Improving a minibinder against a copper-binding protein

The target is a plastocyanin/azurin family copper-binding protein from Aliamphritea.

Target sequence: MKISLMLVVVMGLAGVNSFAQEYEIGQKNKEFTVKELTVRVGDKMTFTNQDPFFHNIYSLSESQSFDLGSYPKGNQRSVVAEKPGTLTVECAIHPNMQMTIHVEE

Starting binder sequence: DEELVDVVLDYDGETFTFKVPKKYAKEFASKLKALVKAYKGKPEKMKQVLKHFQQPIEYVNNNPEYDIEELMEQNLKEMGELLEELKQ

Backbone model:
Amino acid sequence: MKISLMLVVVMGLAGVNSFAQEYEIGQKNKEFTVKELTVRVGDKMTFTNQDPFFHNIYSLSESQSFDLGSYPKGNQRSVVAEKPGTLTVECAIHPNMQMTIHVEE
Amino acid sequence: DEELVDVVLDYDGETFTFKVPKKYAKEFASKLKALVKAYKGKPEKMKQVLKHFQQPIEYVNNNPEYDIEELMEQNLKEMGELLEELKQ
């Protein structure tokens, strides 16, 4: 009846090391609520439109390009970081609305 | 006021169609042409701009609880602001 708690914990920890993190970024007053973010491959970034007009989210970055489309207030769009590198994330018609996501292994 | 007409732009091998109320069609088309000129040499960014105007118009046209005239007024305002920012 005595498996050392320490031995069980060590065996359990070997299987519990790679949960993806989730980050929430707002779009408010034609700005991102976070201007710079560091994440790891596999992490999820969720963008929420907090303005009374449409925003979009896209990146033309070499490591990962994406276009999450245009969406109204209260809606969200998400993307998963797939490769190490730097993502410049923008809204197409608000050129001062830009943020940087650093993706690490 | 609800008569929709097509504004059509062929750009970089793609056709973009915008179904807008007739009263806005001329100014919208004129600002699209000005934006194409302002984005000379930046076709991928211009495609993002075109999609950003196309998708909300389609969304609002398919969701009648939204006001297409309010969207077009906002679009024309934002196109003007974008054109001013691109001059710098």
């Amino acid at each position: 009846m005595k498996i050392s708690l320490m031995l069980v914990v060590v065996m359990g920890l070997a299987g519990v090391n790679s949960f993806a993190q989730e980050y929430e970024i707002g779009q408010k007053n034609k700005e991102f609520t976070v201007k710079e973010l560091t994440v790891r491959v596999g992490d999820k970034m969720t963008f929420t439109n907090q303005d009374p007009f449409f925003h979009n989210i896209y990146s033309l970055s070499e490591s990962q390009s994406f276009d999450l489309g245009s969406y109204p207030k209260g809606n969200q769009r998400s993307v998963v970081a797939e490769k190490p590198g730097t993502l410049t994330v923008e809204c197409a018609i608000h050129p001062n609305m830009q943020m940087t996501i650093h993706v690490e292994e | 006021d609800e008569e929709l007409v097509d504004v059509v732009l062929d750009y970089d091998g793609e056709t973009f169609t915008f179904k807008v109320p007739k009263k806005y069609a001329k100014e919208f088309a004129s600002k699209l042409k000005a934006l194409v000129k302002a984005y000379k040499g930046k076709p991928e960014k211009m495609k993002q701009v075109l999609k950003h105007f196309q998708q909300p118009i389609e969304y609002v046209n398919n969701n009648p609880e939204y006001d297409i005239e309010e969207l077009m007024e906002q679009n024309l305002k934002e196109m003007g602001e974008l054109l001013e920012e691109l001059k710098q």

All structures and effects described here are computed predictions of the interface, not measurements.

The first mutant carries L82->V in the binder's third helix, where leucine rests against target I93 and P95. Predicted affinity decreases. Valine reaches the same residues, but being shorter, it probably fills this hydrophobic patch less well.

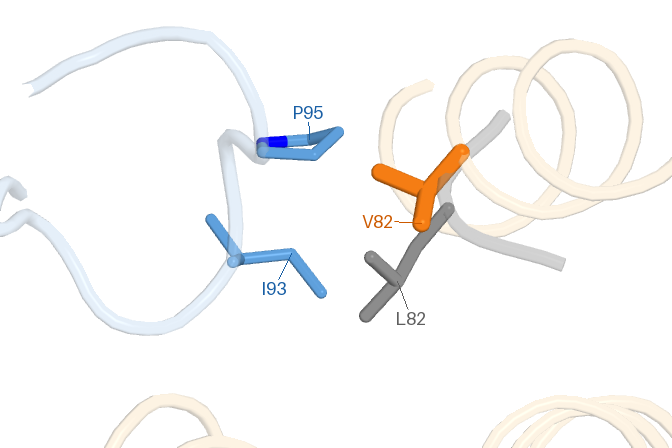
L82->V beside target I93 and P95, with the old side chain gray, the new one orange and target residues blue. Dashes in these pictures mark polar contacts in a single prediction; a bond that most other predictions lack is treated as absent in the text.

Again from the starting design, L82->E puts a negative charge in place of that leucine. The substitution is predicted to be very harmful. No reliable binding arrangement emerges, plausibly because a carboxylate is costly to bury against nonpolar side chains.

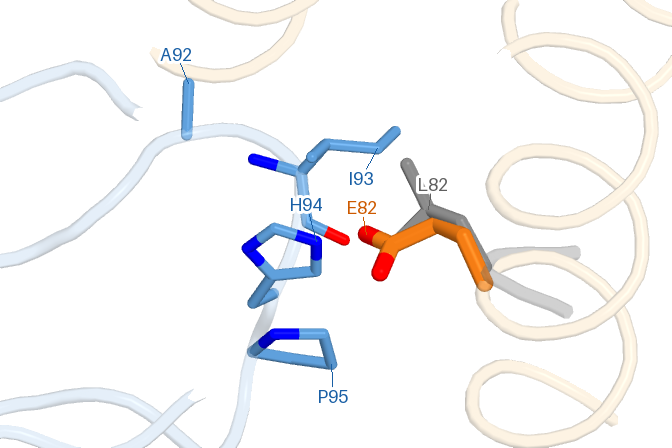
L82->E near target A92, I93, H94 and P95.

The next mutant combines F53->G, Q74->Y and E81->A. Binder F53 lies against target I93, binder Q74 meets the target's own F53, and binder E81 forms a salt bridge with target K30. Predicted affinity falls sharply, and the binder cannot be placed with confidence. Trading an aromatic ring for glycine may weaken both the packing and the second helix, but the substitutions cannot be judged separately.

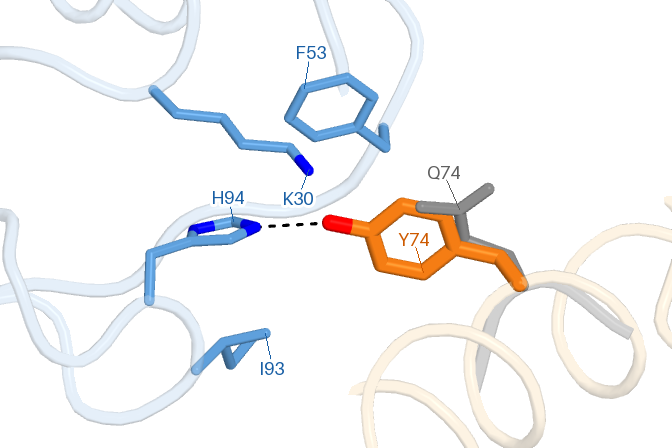
Q74->Y with target K30, F53, I93 and H94.

P56->T replaces a proline in the second helix that touches target F54 and S70. Predicted affinity increases greatly, and this mutant becomes the running best. Threonine keeps the F54 contact, while neighboring binder Q55 settles against target G69. Proline cannot donate a backbone hydrogen bond, so removing it may let the helix sit more comfortably on the target.

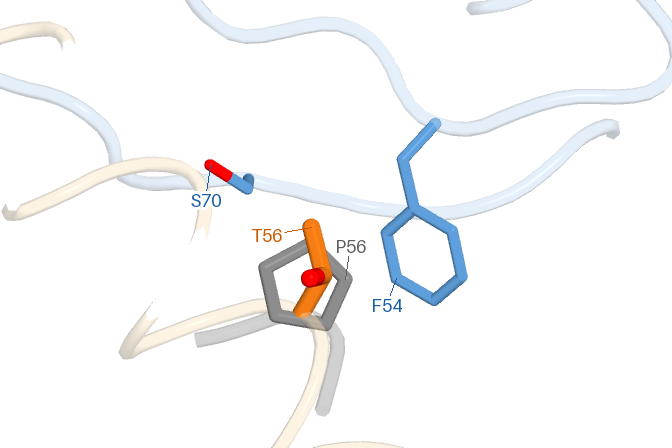
P56->T beside target F54 and S70.

K51->R, H52->W and E85->S come together. Binder K51 grazes target D67; H52 touches target F54, N56 and I93 and hydrogen bonds to S70; E85 touches target P95 and hydrogen bonds to N96. The combination is predicted to be harmful. Arginine remains marginal, tryptophan adds target A92 but loses the S70 bond, and serine only brushes P95. The lost hydrogen bonds may contribute, though no substitution is isolated.

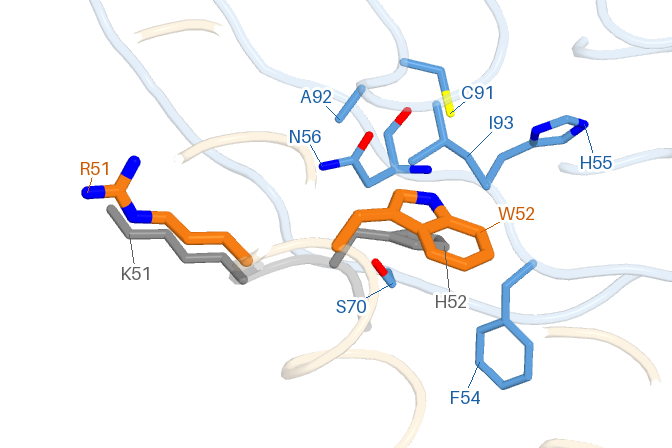
H52->W and K51->R near target F54, N56, S70 and I93.

Another mutant carries Q55->N, E70->A and E85->V. Binder Q55 lies on target G69 and hydrogen bonds to S70, E70 has no stable partner on the target, and E85 meets target P95 and N96. Predicted affinity increases, so all three enter the running best. Asparagine only skims G69 and S70, alanine makes no lasting contact, and valine stays on P95, while binder H52 gains target H55. A nonpolar valine may suit the proline ring, but its share of the gain is unknown.

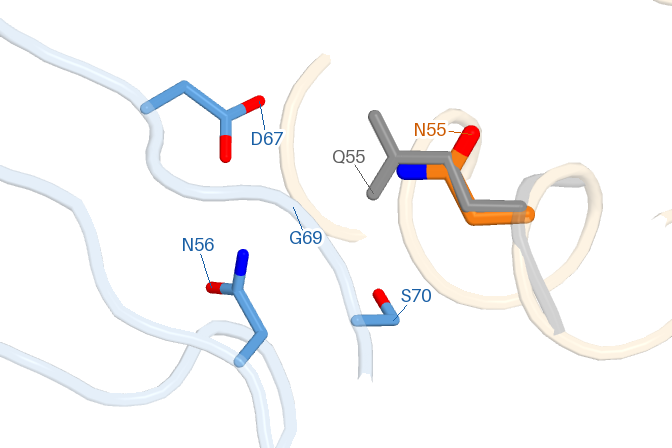
Q55->N with target N56, D67, G69 and S70.

N55->Q restores glutamine where asparagine lightly touches target G69 and S70. The reversal is predicted to be harmful, even though the G69 packing and S70 hydrogen bonds return. This isolates a preference for asparagine that the contacts do not explain. Perhaps those bonds fail to repay the cost of ordering a longer side chain and stripping away its water.

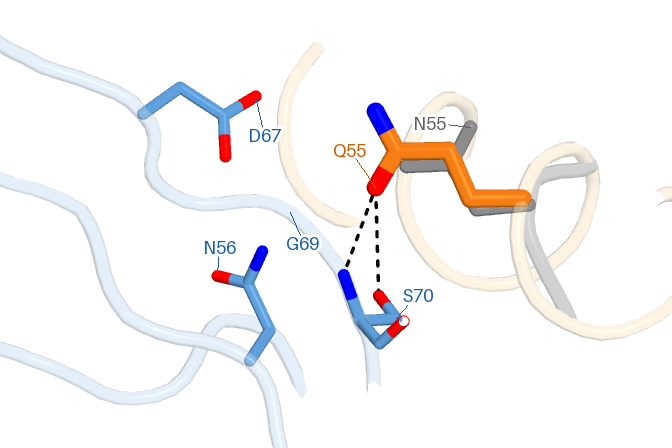
N55->Q with target N56, D67, G69 and S70.

Y59->R replaces a second-helix tyrosine that rests on target F54 and P72. A large decrease in predicted affinity follows. Arginine keeps these partners and hydrogen bonds to target N75, but it approaches the positive target R77, and binder H52 and Y66 lose contacts. Charge repulsion and the missing ring are likely causes.

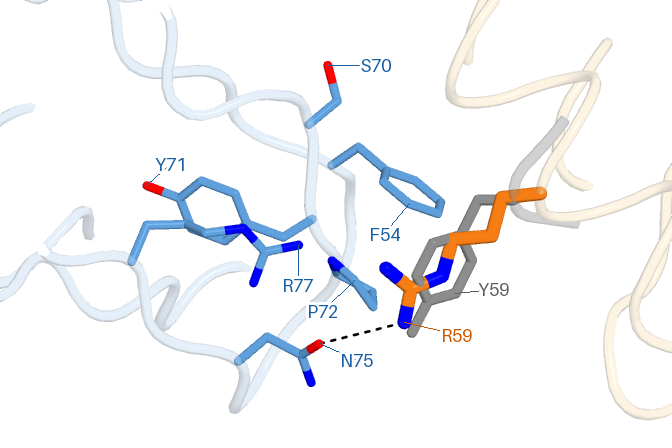
Y59->R among target F54, P72, N75 and R77.

Y66->L, E81->R and L82->Y are tried jointly. Binder Y66, in a loop, touches target P72, E81 pairs with target K30, and L82 covers target I93 and P95. This mutant is predicted to be very harmful. The binder shifts, none of the new side chains holds a steady contact, and binder V49 and E78 leave I93. Tyrosine may be too bulky at position 82, although this mutant alone cannot establish that.

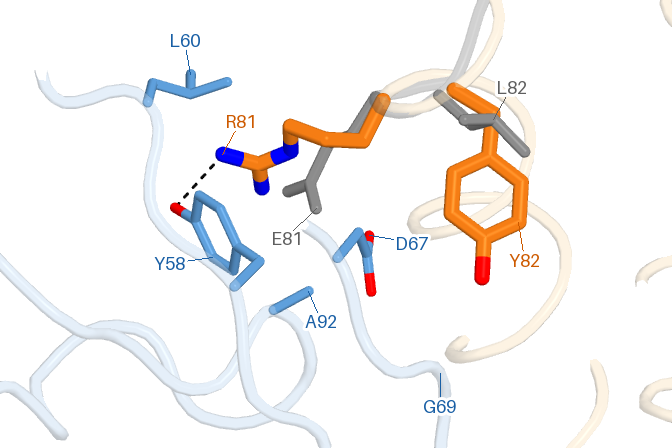
L82->Y and E81->R, with the old binder overlaid on the new pose and target Y58, L60, D67, G69 and A92 drawn.

T56->M, Y59->L and L71->M all alter binder residues that surround target F54, with Y59 also touching P72. Predicted affinity goes down. M56 stays on F54, L59 keeps F54 but loses P72, and M71 hardly reaches F54. A looser fit around the target's ring is a reasonable explanation for the group as a whole.

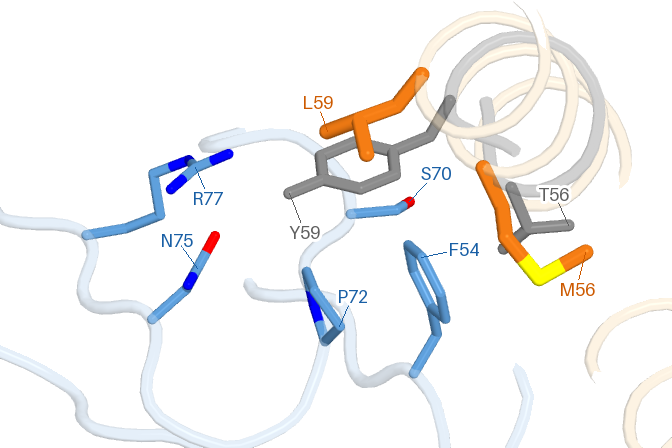
Y59->L and T56->M near target F54, S70 and P72.

Y66->L is now tested alone, removing the loop tyrosine that lies on target P72. It is predicted to be harmless, with no real gain, so the running best keeps tyrosine. Leucine has no stable target contact, which suggests that this interaction is dispensable and that its loss does not by itself explain the earlier triple mutant.

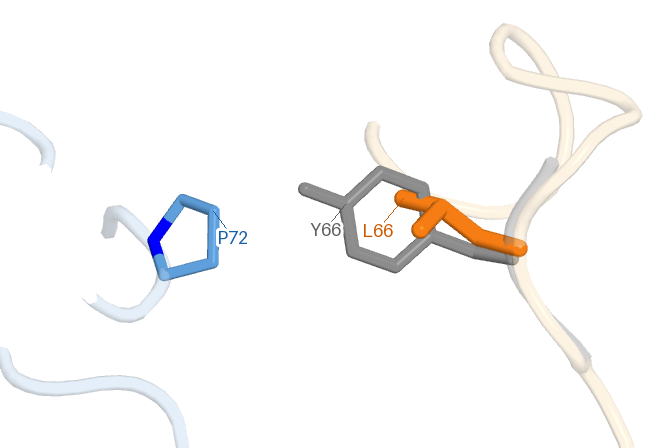
Y66->L beside target P72.

In the second helix, K45->F replaces a lysine that forms a salt bridge with target E90. Predicted affinity drops steeply. Phenylalanine moves onto target A92, while binder L82 loses I93 and P95 and binder H52 loses N56. Beyond removing a charge pair, the ring may nudge the binder away from more valuable contacts.

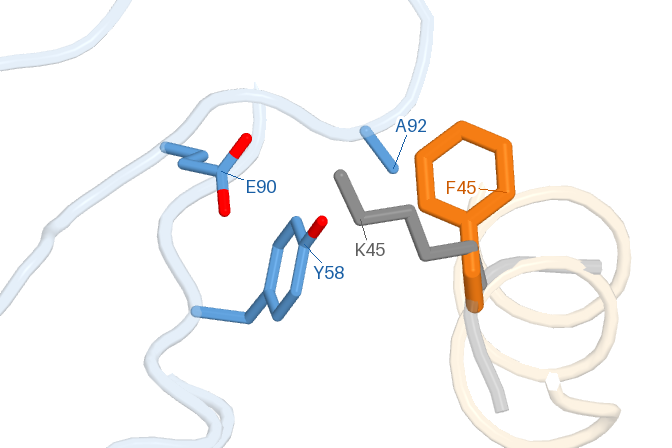
K45->F with target Y58, E90 and A92.

Y39->S shrinks a first-helix residue that only brushes target A92. Predicted affinity is essentially unchanged, and the substitution is not kept. Serine makes no lasting contact, while binder V49 picks up A92, so position 39 appears peripheral.

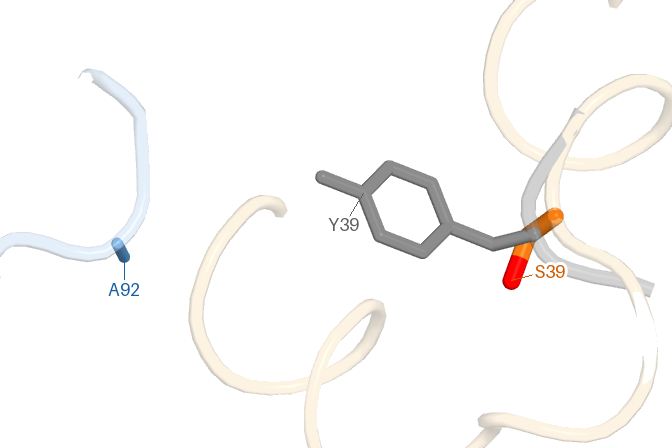
Y39->S beside target A92.

Q48->L changes a second-helix glutamine that leans on target Y58. The substitution is predicted to be helpful and joins the running best. Leucine retains Y58 and also reaches target L60 and D67, probably giving the aromatic and aliphatic side chains there a better hydrophobic partner. The salt bridge from binder K45 to target E90 disappears, so that pair seems not to be essential.

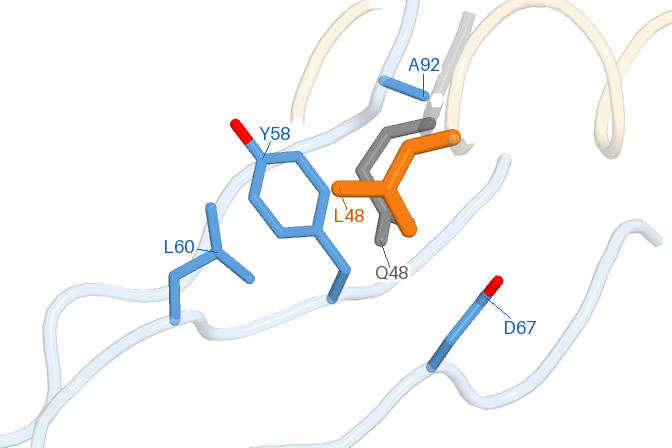
Q48->L among target Y58, L60, D67 and A92.

H52->L replaces a histidine that nestles against target F54, S70 and I93 and hydrogen bonds to S70. Predicted affinity decreases greatly. Leucine touches target N56 and I93 but loses F54, and it bonds to S70 only through its backbone. Together with the earlier tryptophan mutant, this suggests that the site prefers a compact ring able to hydrogen bond.

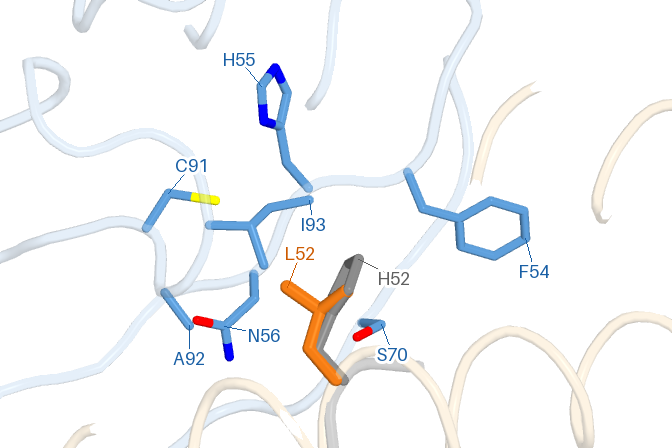
H52->L with target F54, N56, S70 and I93.

E81->R, on its own this time, reverses the charge of the residue paired with target K30. The change is predicted to be harmless but no better, and glutamate stays. Arginine sits near the like charge of K30, yet binder E78 takes over the salt bridge, which may compensate. With Y66->L also tolerated, L82->Y becomes the likeliest cause of the loss when the three were combined.

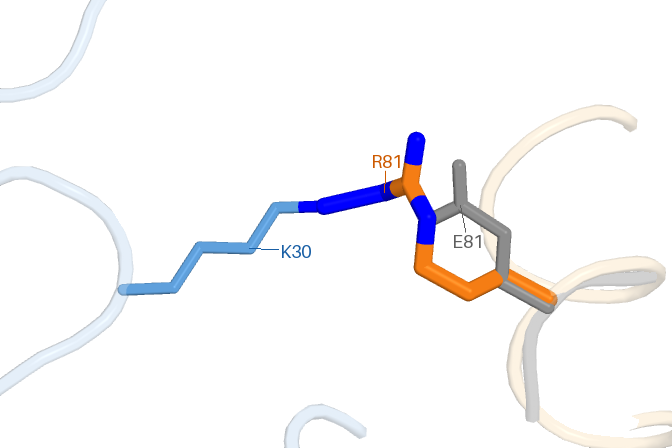
E81->R beside target K30.

E78->K reverses another third-helix charge, at a residue that lies on target I93 and hydrogen bonds to H94. Here predicted affinity decreases. Lysine preserves both interactions but comes close to target K30, and binder E81 loses its salt bridge while V49 and Q74 lose their packing. Repulsion with no compensating charge pair is the probable reason.

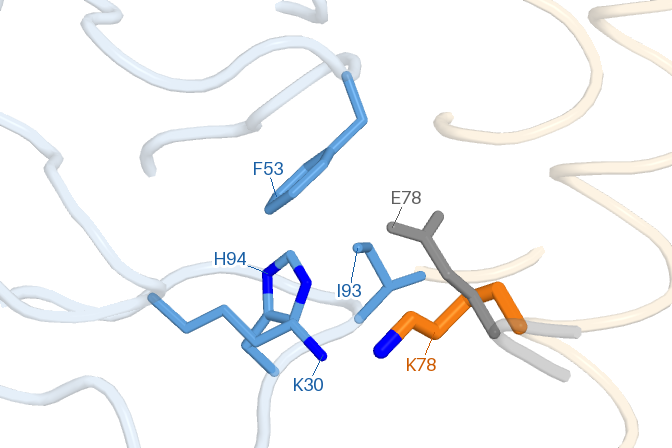
E78->K with target K30, F53, I93 and H94.

The overall best design carries Q48->L, Q55->N, P56->T, E70->A and E85->V. Its predicted affinity is far higher than that of the starting binder, and its interface is modelled with confidence.

Final binder sequence: DEELVDVVLDYDGETFTFKVPKKYAKEFASKLKALVKAYKGKPEKMKLVLKHFQNTIEYVNNNPEYDIEALMEQNLKEMGELLEVLKQ

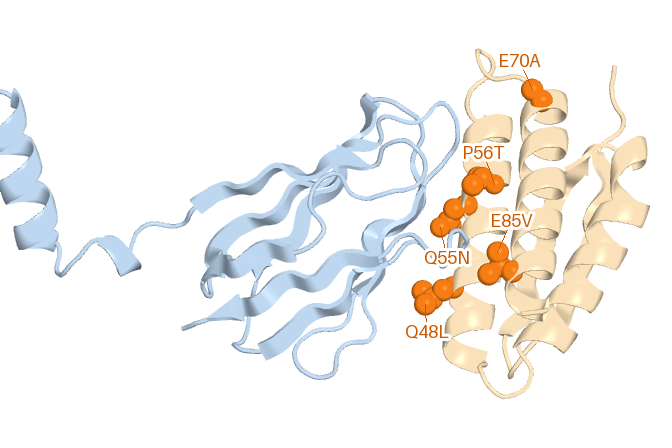
The final complex, with the target pale blue, the binder pale orange and side chains that differ from the start as orange spheres.

The predictions favor a binder whose second and third helices cover the target's hydrophobic side chains with closely fitting partners. Binder H52, T56, Y59, V60 and L71 surround target F54, while binder V49, F53, L82 and V85 cover target I93 and P95. The preferred residues are leucine at 48 for target Y58 and L60, histidine at 52 for packing and a hydrogen bond to target S70, asparagine over glutamine at 55, threonine over proline at 56, tyrosine at 59 and leucine at 82. An acidic partner for target K30 also appears useful, with binder E78 less tolerant of charge reversal than E81.

The predictions disfavor a smaller or charged residue at 82, and probably a bulkier one, as well as leucine at 52, phenylalanine at 45, and positive charge at 59 or 78, near target R77 and K30 respectively. Binder positions 39 and 66 tolerate the smaller side chains tried and appear to contribute little.